The target is invasion associated locus B (IalB) protein from Alphaproteobacteria, or possibly one domain of it: MTFRILTGLGLGLLAASTAQAEQQYFSYKDWNVQIEAVDTGEDLRITCSMWTGGDGLPTLGLSVSNGDALPPDFFPGVQLTERAVRGHATVLQNDQKVNFVFDDGDSAQATVYADFDEDGFAFAQTNFPLEDNQRVLQAMQRNGQIEIVGTEGTVYTASLSGFTASYRKVAEGCGFPVTGVID

The starting design is a 63-residue minibinder: MRRRRRRLDINLLFNFFYYARRRYGEDADFDTILRALYRYARRHGYRDYRLLYRFARRQFDRR

Modelled complex:
């Protein structure tokens, strides 16, 4: 007497809800773009960053996130960022003034915010008043080079070749119009 | 591949600080803005609440 027992495979699907980060990288001449998407379980957070420099030098760039204030209501600030190795200070000092000087003769003044990160590394970042951010982006868009000048001379120079393409990619990735910067 | 550590992006904090000032009013008190900054940092995975406090104090001390 032979029993055939058909055991159905019970597929218990255990849905594990985990936050995941997905990253896309793009290069446009001298500029780089990162678009990062994180599913937080509550929403999809997208952060878009564009920059030039790095590799032992300061980084010039901007970051935005979806769900933040975005153009045309608010324009993101361009920042020069310096990070020091452990146990060392940044060259840029807190409350220092620097001028972004463009090759067409336009300029804008930023103030340095300097502090220490959670791992104890010193950092310094330039910041513009909110009302200047759009004008700085427009100057970045229309010029080929920038010089950042402190009280004792030049602290940084960079190519703006690729800024316009990078800004378009950031605007696409974070869902805002280029109007007001790229016309 | 190893997971990348979340770093505080101070550029996003400046952008959000300006937004919070408009949303809650130019006269919003320190605690209101600080709580908004803490919520924002949590959504972005930032855990350096001491930096957030120093940042907020510096911005308010300049007023």

The site is formed mainly by target strands and loops, with polar residues such as Ser63, Gln79 and Gln125, aromatics such as Phe74, Tyr113 and Phe123, and acids such as Asp68 and Asp115. The binder meets it with three helices and an arginine-rich N-terminal loop. All structures and outcomes here are computed, not measured, with binding judged by scoring the interface of each predicted complex. Substitutions are always in the binder, and each mutant is made from the running best, initially the starting design.

## Mutant 1: Leu12Ser and Arg54Gln

Leu12, in helix 1, rests against target Ser63 and Val64. Arg54, in helix 3, forms a salt bridge with target Asp115 and a hydrogen bond to the Phe116 backbone. The mutant is far inferior by the score, and no reliable complex is predicted. Lost nonpolar bulk, lost charge or both could be responsible.

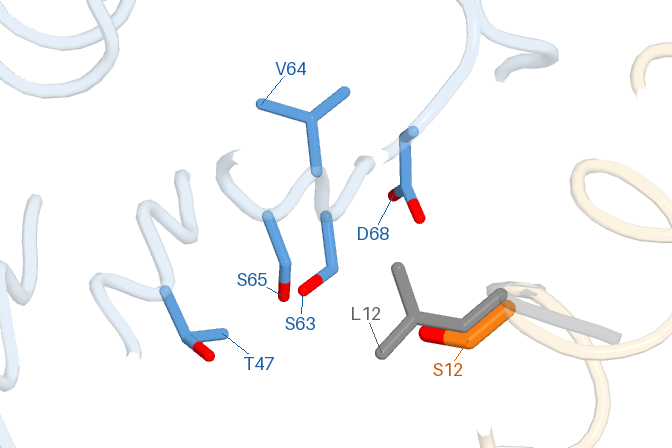
Leu12Ser near target Ser63 and Val64, with the old side chain gray, the new one orange and target residues blue. In every panel, a dashed line is a polar contact in that particular model; the discussion ignores those that don't recur across predictions.

## Mutant 2: Phe55Leu

Phe55, in helix 3, lies against target Tyr113. With leucine there, the design is far inferior by the score and has no dependable binding mode. Leucine is still hydrophobic, so the size or flat shape of the ring probably matters.

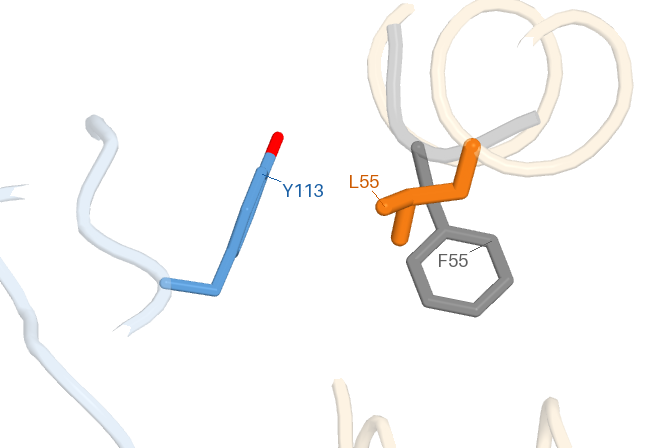
Phe55Leu beside target Tyr113.

## Mutant 3: Arg6Tyr and Tyr40Phe

Arg6, in the N-terminal loop, pairs with target Glu36, while Tyr40, in helix 2, touches and hydrogen-bonds to target Asp68. This pair is inferior by the score. Tyr6 finds no lasting partner, and Phe40 keeps the packing but lacks the bonding hydroxyl. Either lost polar interaction may contribute.

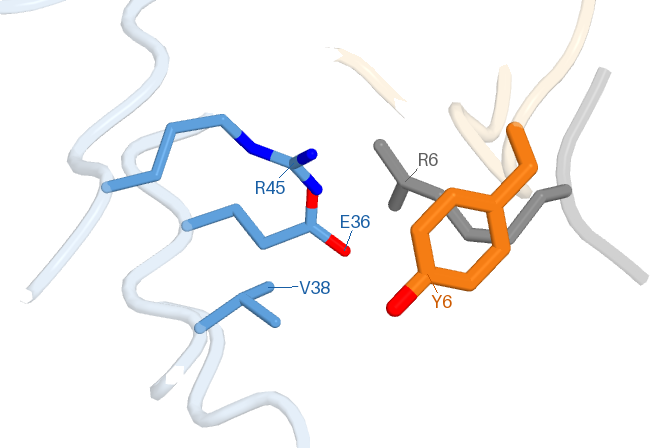
Arg6Tyr with target Glu36, Val38 and Arg45.

## Mutant 4: Phe14Ser and His44Gln

Phe14, in helix 1, contacts target Tyr113 and Asn127. His44, in helix 2, leans on target Arg45 and hydrogen-bonds to it. By the score the mutant is far inferior, and its placement is uncertain. Two rings leave the interface together, so their effects cannot be separated.

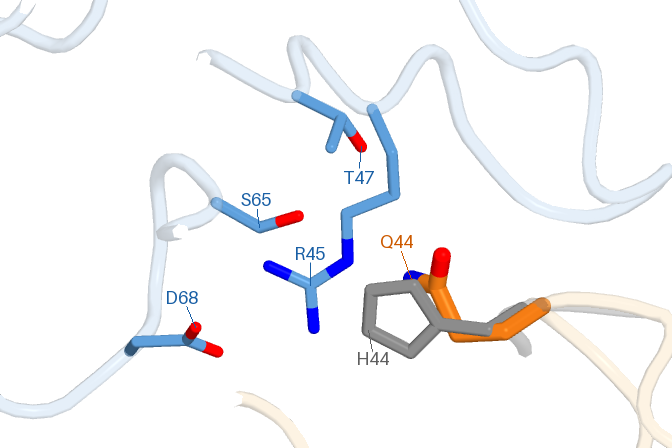
His44Gln among target Arg45, Thr47, Ser65 and Asp68.

## Mutant 5: Arg54Tyr

Only Arg54, the partner of target Asp115 and the Phe116 backbone, changes here. The result is far inferior by the score, without a trustworthy pose. Tyrosine, like glutamine earlier, is neutral, which suggests that this acidic spot favors a positive charge.

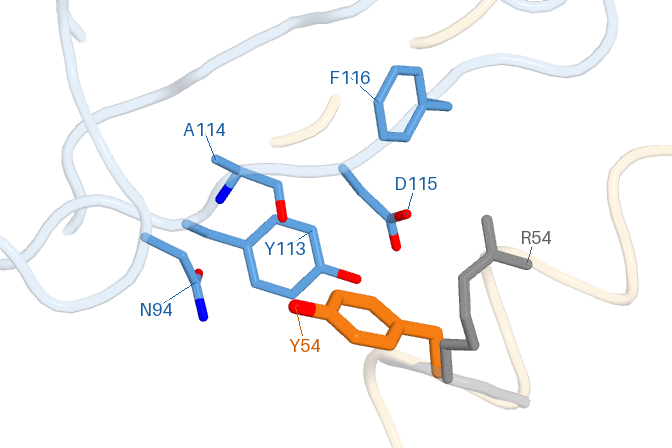
Arg54Tyr, laid onto the earlier design's pose, near target Tyr113, Asp115 and Phe116.

## Mutant 6: Asn11Gly

Asn11, in helix 1, packs against target Gln79 and hydrogen-bonds to it through both side chain and backbone. The mutant is superior by the score and becomes the running best. The backbones of Gly11 and Ile10 now bond to target Gln125, although binder Asn15 loses bonds to target Ser63 and Gly77. Removing the side chain may let the start of the helix settle against the strand.

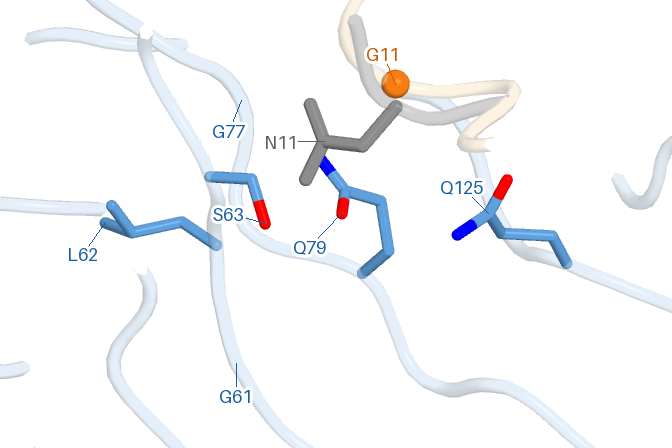
Asn11Gly near target Gly77, Gln79 and Gln125.

## Mutant 7: Arg7Lys, Gly11Ile and Phe55His

Arg7, in the N-terminal loop, lies against the like-charged target Arg83. Gly11 bonds to target Gln125, and Phe55 meets target Tyr113. The combination is far inferior by the score and yields no credible complex. Branched isoleucine may crowd the strand, or histidine may replace the phenyl ring poorly.

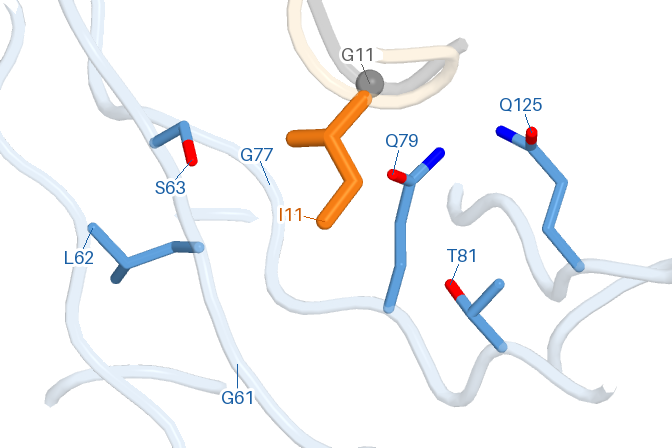
Gly11Ile near target Ser63, Gln79 and Gln125.

## Mutant 8: Arg7Met and Leu12Met

Arg7 still sits beside target Arg83, and Leu12 against target Ser63 and Val64. Superior by the score, this mutant becomes the running best. The binder shifts, and Met7 packs against target Thr81 and Phe123 while its backbone bonds to Gln125. Met12 adds target Thr47 to its contacts, and binder Leu8 reaches target Trp51 and Thr59. Relief of charge repulsion and broader packing are both plausible causes.

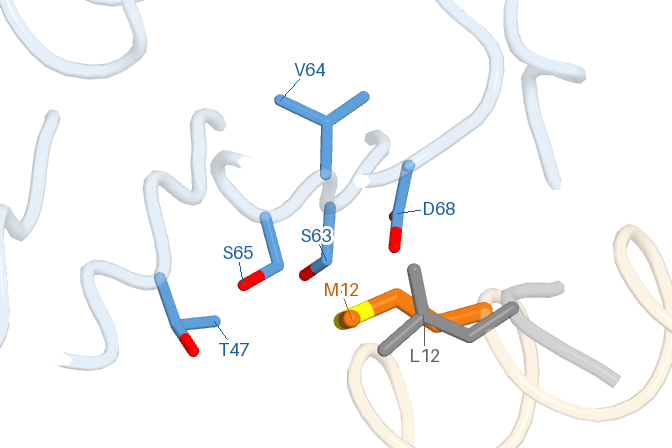
Leu12Met with target Thr47, Ser63 and Val64.

## Mutant 9: Met7Pro, Leu8Pro and Phe14Asn

Met7 contacts target Thr81, Phe123 and Gln125. Leu8 touches target Trp51, Thr59 and Gly61, and its backbone bonds to Ser63. Phe14 rests on target Tyr113. The score rates the mutant far inferior. In a shifted pose, Asn14 bonds to target Asn127, but neither proline holds a contact. Proline restricts the backbone and lacks an amide hydrogen, so two in succession probably suit this loop poorly.

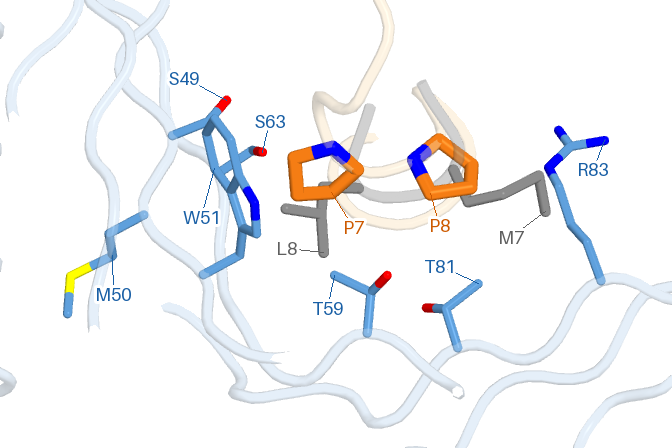
Met7Pro and Leu8Pro near target Trp51, Thr59, Ser63 and Thr81.

## Mutant 10: Gly11Pro and His44Glu

Gly11 bonds through its backbone to target Gln125, and His44 lies against target Arg45. This mutant is far inferior by the score. Pro11 packs on target Gly77 and Gln79, while Glu44 bonds to target Ser65 close to the negative Asp68. The binder also moves, parting Met7 from target Gln125 and Leu8 from target Trp51. That rearrangement may cost more than the new contacts return.

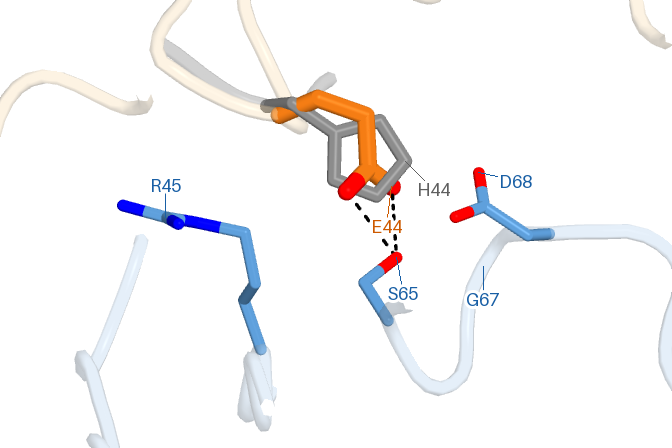
His44Glu with target Arg45, Ser65 and Asp68.

## Mutant 11: Asp9Asn and His44Glu

Asp9, just before helix 1, only grazes target Thr47, Ser49 and Ser63, and His44 contacts target Arg45. Together the substitutions are inferior by the score. Asn9 makes little contact, and Glu44 again bonds to target Ser65 near Asp68. The pose shifts, and binder Met7 and Leu8 lose the same contacts as before, which may account for the decline.

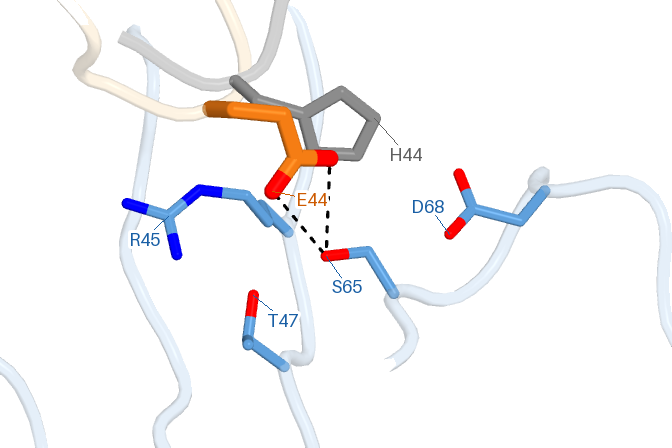
His44Glu near target Arg45, Thr47, Ser65 and Asp68.

## Mutant 12: Tyr40Phe and Phe55His

Tyr40 hydrogen-bonds to target Asp68. Phe55 packs against target Tyr113 and bonds to it through the backbone. By the score, the design is far inferior. The binder shifts, leaving Phe40 scarcely in reach of Asp68, while His55 still touches and bonds to Tyr113. The missing hydroxyl or the smaller, more polar ring could be the cause.

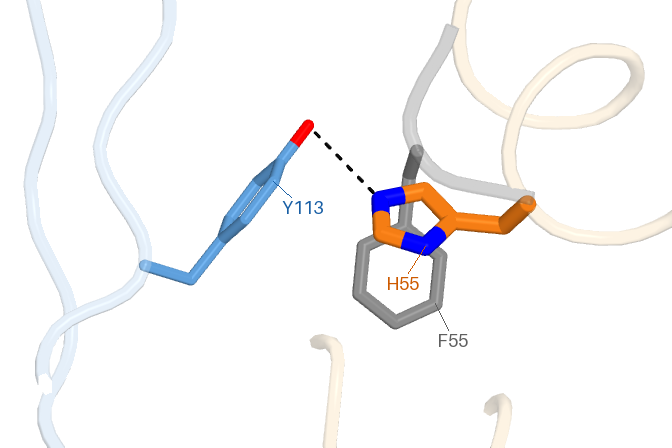
Phe55His beside target Tyr113.

## Mutant 13: Asp9Asn

Asp9, with its faint contacts to target Thr47, Ser49 and Ser63, now changes alone. The mutant is far inferior by the score. Asn9 merely brushes target Ser63, Gln79 and Gln125, so its own contacts do not explain the drop. The effect may be indirect, since the pose changes and binder Leu8 leaves target Trp51 and Thr59.

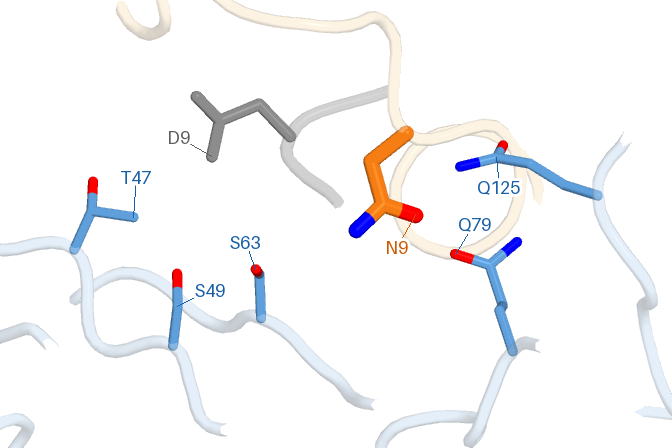
Asp9Asn near target Ser63, Gln79 and Gln125.

## Mutant 14: Met12Arg, Phe14Asn and Tyr18Glu

All three positions lie in helix 1. Met12 contacts target Thr47, Ser63 and Val64, Phe14 meets target Tyr113, and Tyr18 meets target Asn127. The trio is inferior by the score. In an altered pose, Arg12 bonds to target Ser63 and Ser65 and forms a salt bridge with Asp68, but Asn14 and Glu18 hardly reach the target. The new polar interactions apparently fail to offset the lost packing and the shift.

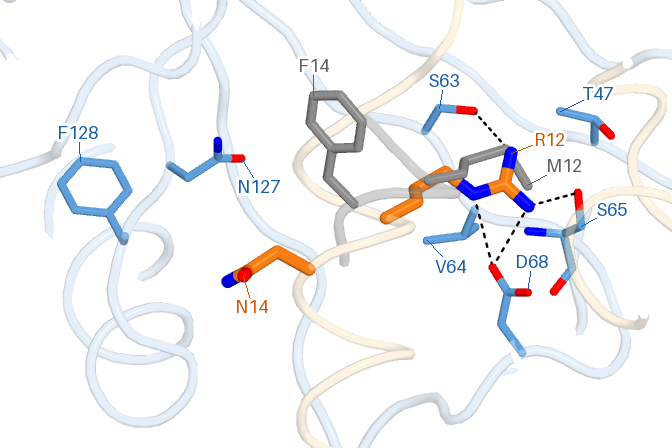
Met12Arg and Phe14Asn with target Ser63, Ser65, Asp68 and Asn127.

## Mutant 15: Phe55Trp

Phe55 makes a packing contact and a backbone hydrogen bond with target Tyr113. Tryptophan in its place is far inferior by the score. Trp55 retains the packing but not the bond, and the binder moves, again pulling Leu8 from target Trp51. The larger ring may fit poorly among its present neighbors.

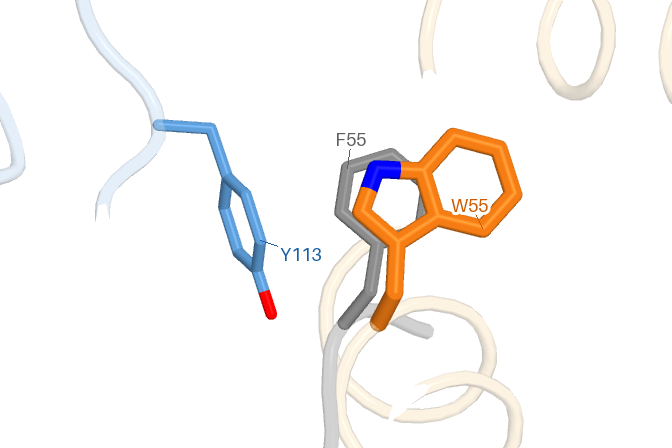
Phe55Trp beside target Tyr113.

## Mutant 16: Gly11Pro, Phe14Thr and Phe55Trp

Gly11 bonds to target Gln125, while Phe14 and Phe55 both lie against target Tyr113. This mutant is superior by the score and is the new running best. Pro11 packs on target Gly77 and Gln79, Thr14 bonds to target Asn127, and Trp55 touches Tyr113. In the shifted pose, binder Leu8 bonds to Gln125, Asp9 bonds to Gln79, and Ile10 packs on Tyr113.

Pro11 and Trp55 each appeared earlier in far inferior mutants, so context matters. Shrinking residue 14 may leave room for tryptophan beside Tyr113, although no mutant isolates that effect.

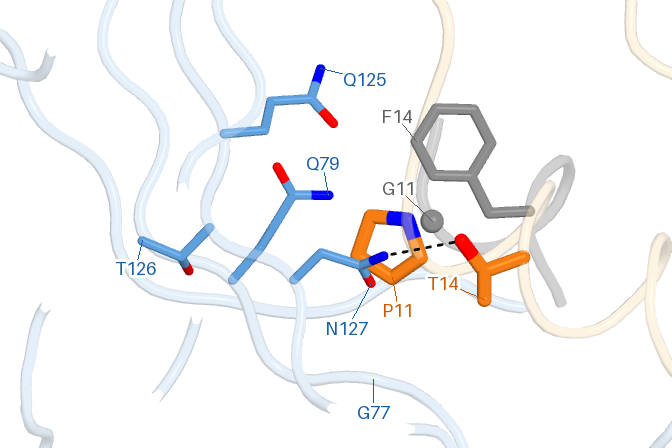
Gly11Pro and Phe14Thr near target Gly77, Gln79 and Asn127, with the old binder laid onto the new pose.

## Mutant 17: His44Glu and Arg47Gly

His44 now packs against target Arg45 and bonds to Ser65 and Asp68. Arg47, in the loop after helix 2, only skims target Glu118. The pair proves superior by the score and takes over as the running best. Glu44 keeps the bond to Ser65 and adds a backbone bond to Arg45, despite lying near Asp68. Gly47 makes little contact. Glu44 also featured in two inferior mutants, so the gain may depend on the changed background or on glycine easing the turn.

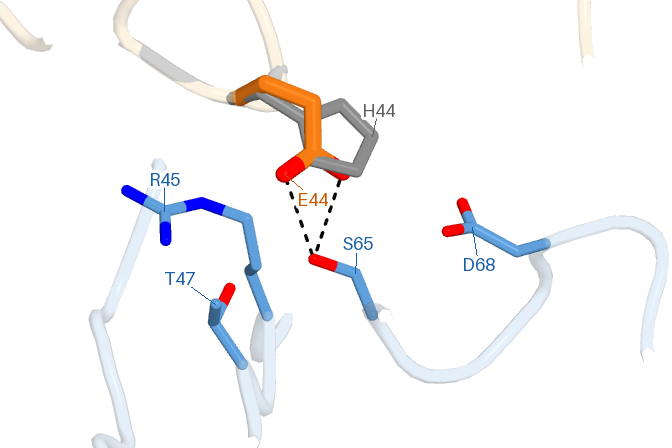
His44Glu amid target Arg45, Ser65 and Asp68.

## Mutant 18: Asp9Asn and Tyr18Glu

Asp9 hydrogen-bonds to target Gln79, and Tyr18 rests on target Phe74 and Leu130. The mutant is about equal by the score, and the running best stands. Asn9 keeps the Gln79 bond and adds one to the target Ser63 backbone, while Glu18 touches the same residues as tyrosine. These preserved contacts may explain why substitutions seen in inferior mutants are tolerated here.

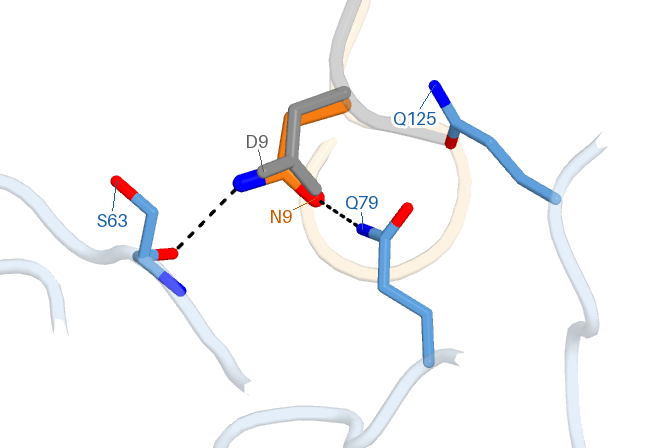
Asp9Asn with target Ser63, Gln79 and Gln125.

## The final design

The overall best is mutant 17: MRRRRRMLDIPMLTNFFYYARRRYGEDADFDTILRALYRYARREGYGDYRLLYRWARRQFDRR

It carries Arg7Met, Asn11Pro, Leu12Met, Phe14Thr, His44Glu, Arg47Gly and Phe55Trp. It is far superior to the starting design by the score, and its interface is predicted with confidence.

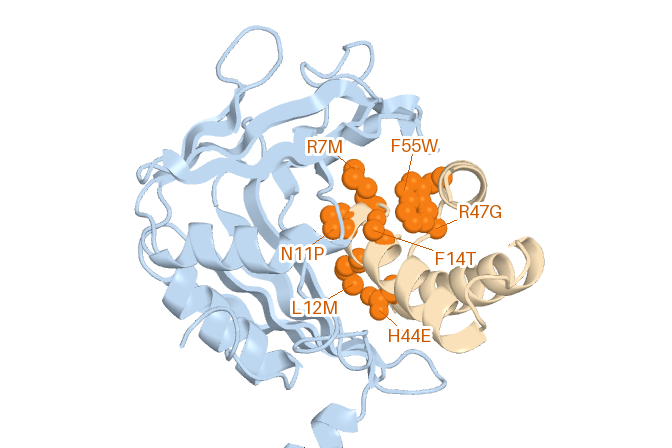
The final complex, with the target pale blue, the binder pale orange and side chains that differ from the start as orange spheres.

## What the target wants from a binder

The predictions most clearly favor arginine at binder position 54, facing target Asp115, and a large aromatic ring at 55, against target Tyr113. Phenylalanine serves at 55, while tryptophan succeeds only alongside Pro11 and Thr14.

Around the start of helix 1, they favor methionine at 7 near target Arg83 and Phe123, glycine or, in the right combination, proline at 11, and a nonpolar residue at 12 against target Ser63 and Val64. The backbones of binder residues 8 and 10 bond to target Gln125. Farther along, binder Tyr18, Tyr19 and Arg22 cover target Phe74, although position 18 can accept glutamate alongside Asn9. In helix 2, the favored design has Tyr40 bonded to target Asp68, Arg43 paired with target Asp43, and Glu44, introduced with Gly47, bonded to target Ser65.

The predictions argue against a neutral residue at 54 or leucine at 55 and, less directly, against histidine at 55, prolines at 7 and 8, and losing the Tyr40 hydroxyl. Positions 9, 11, 14, 44 and 55 are best judged in combination, because their predicted effects vary with the rest of the binder.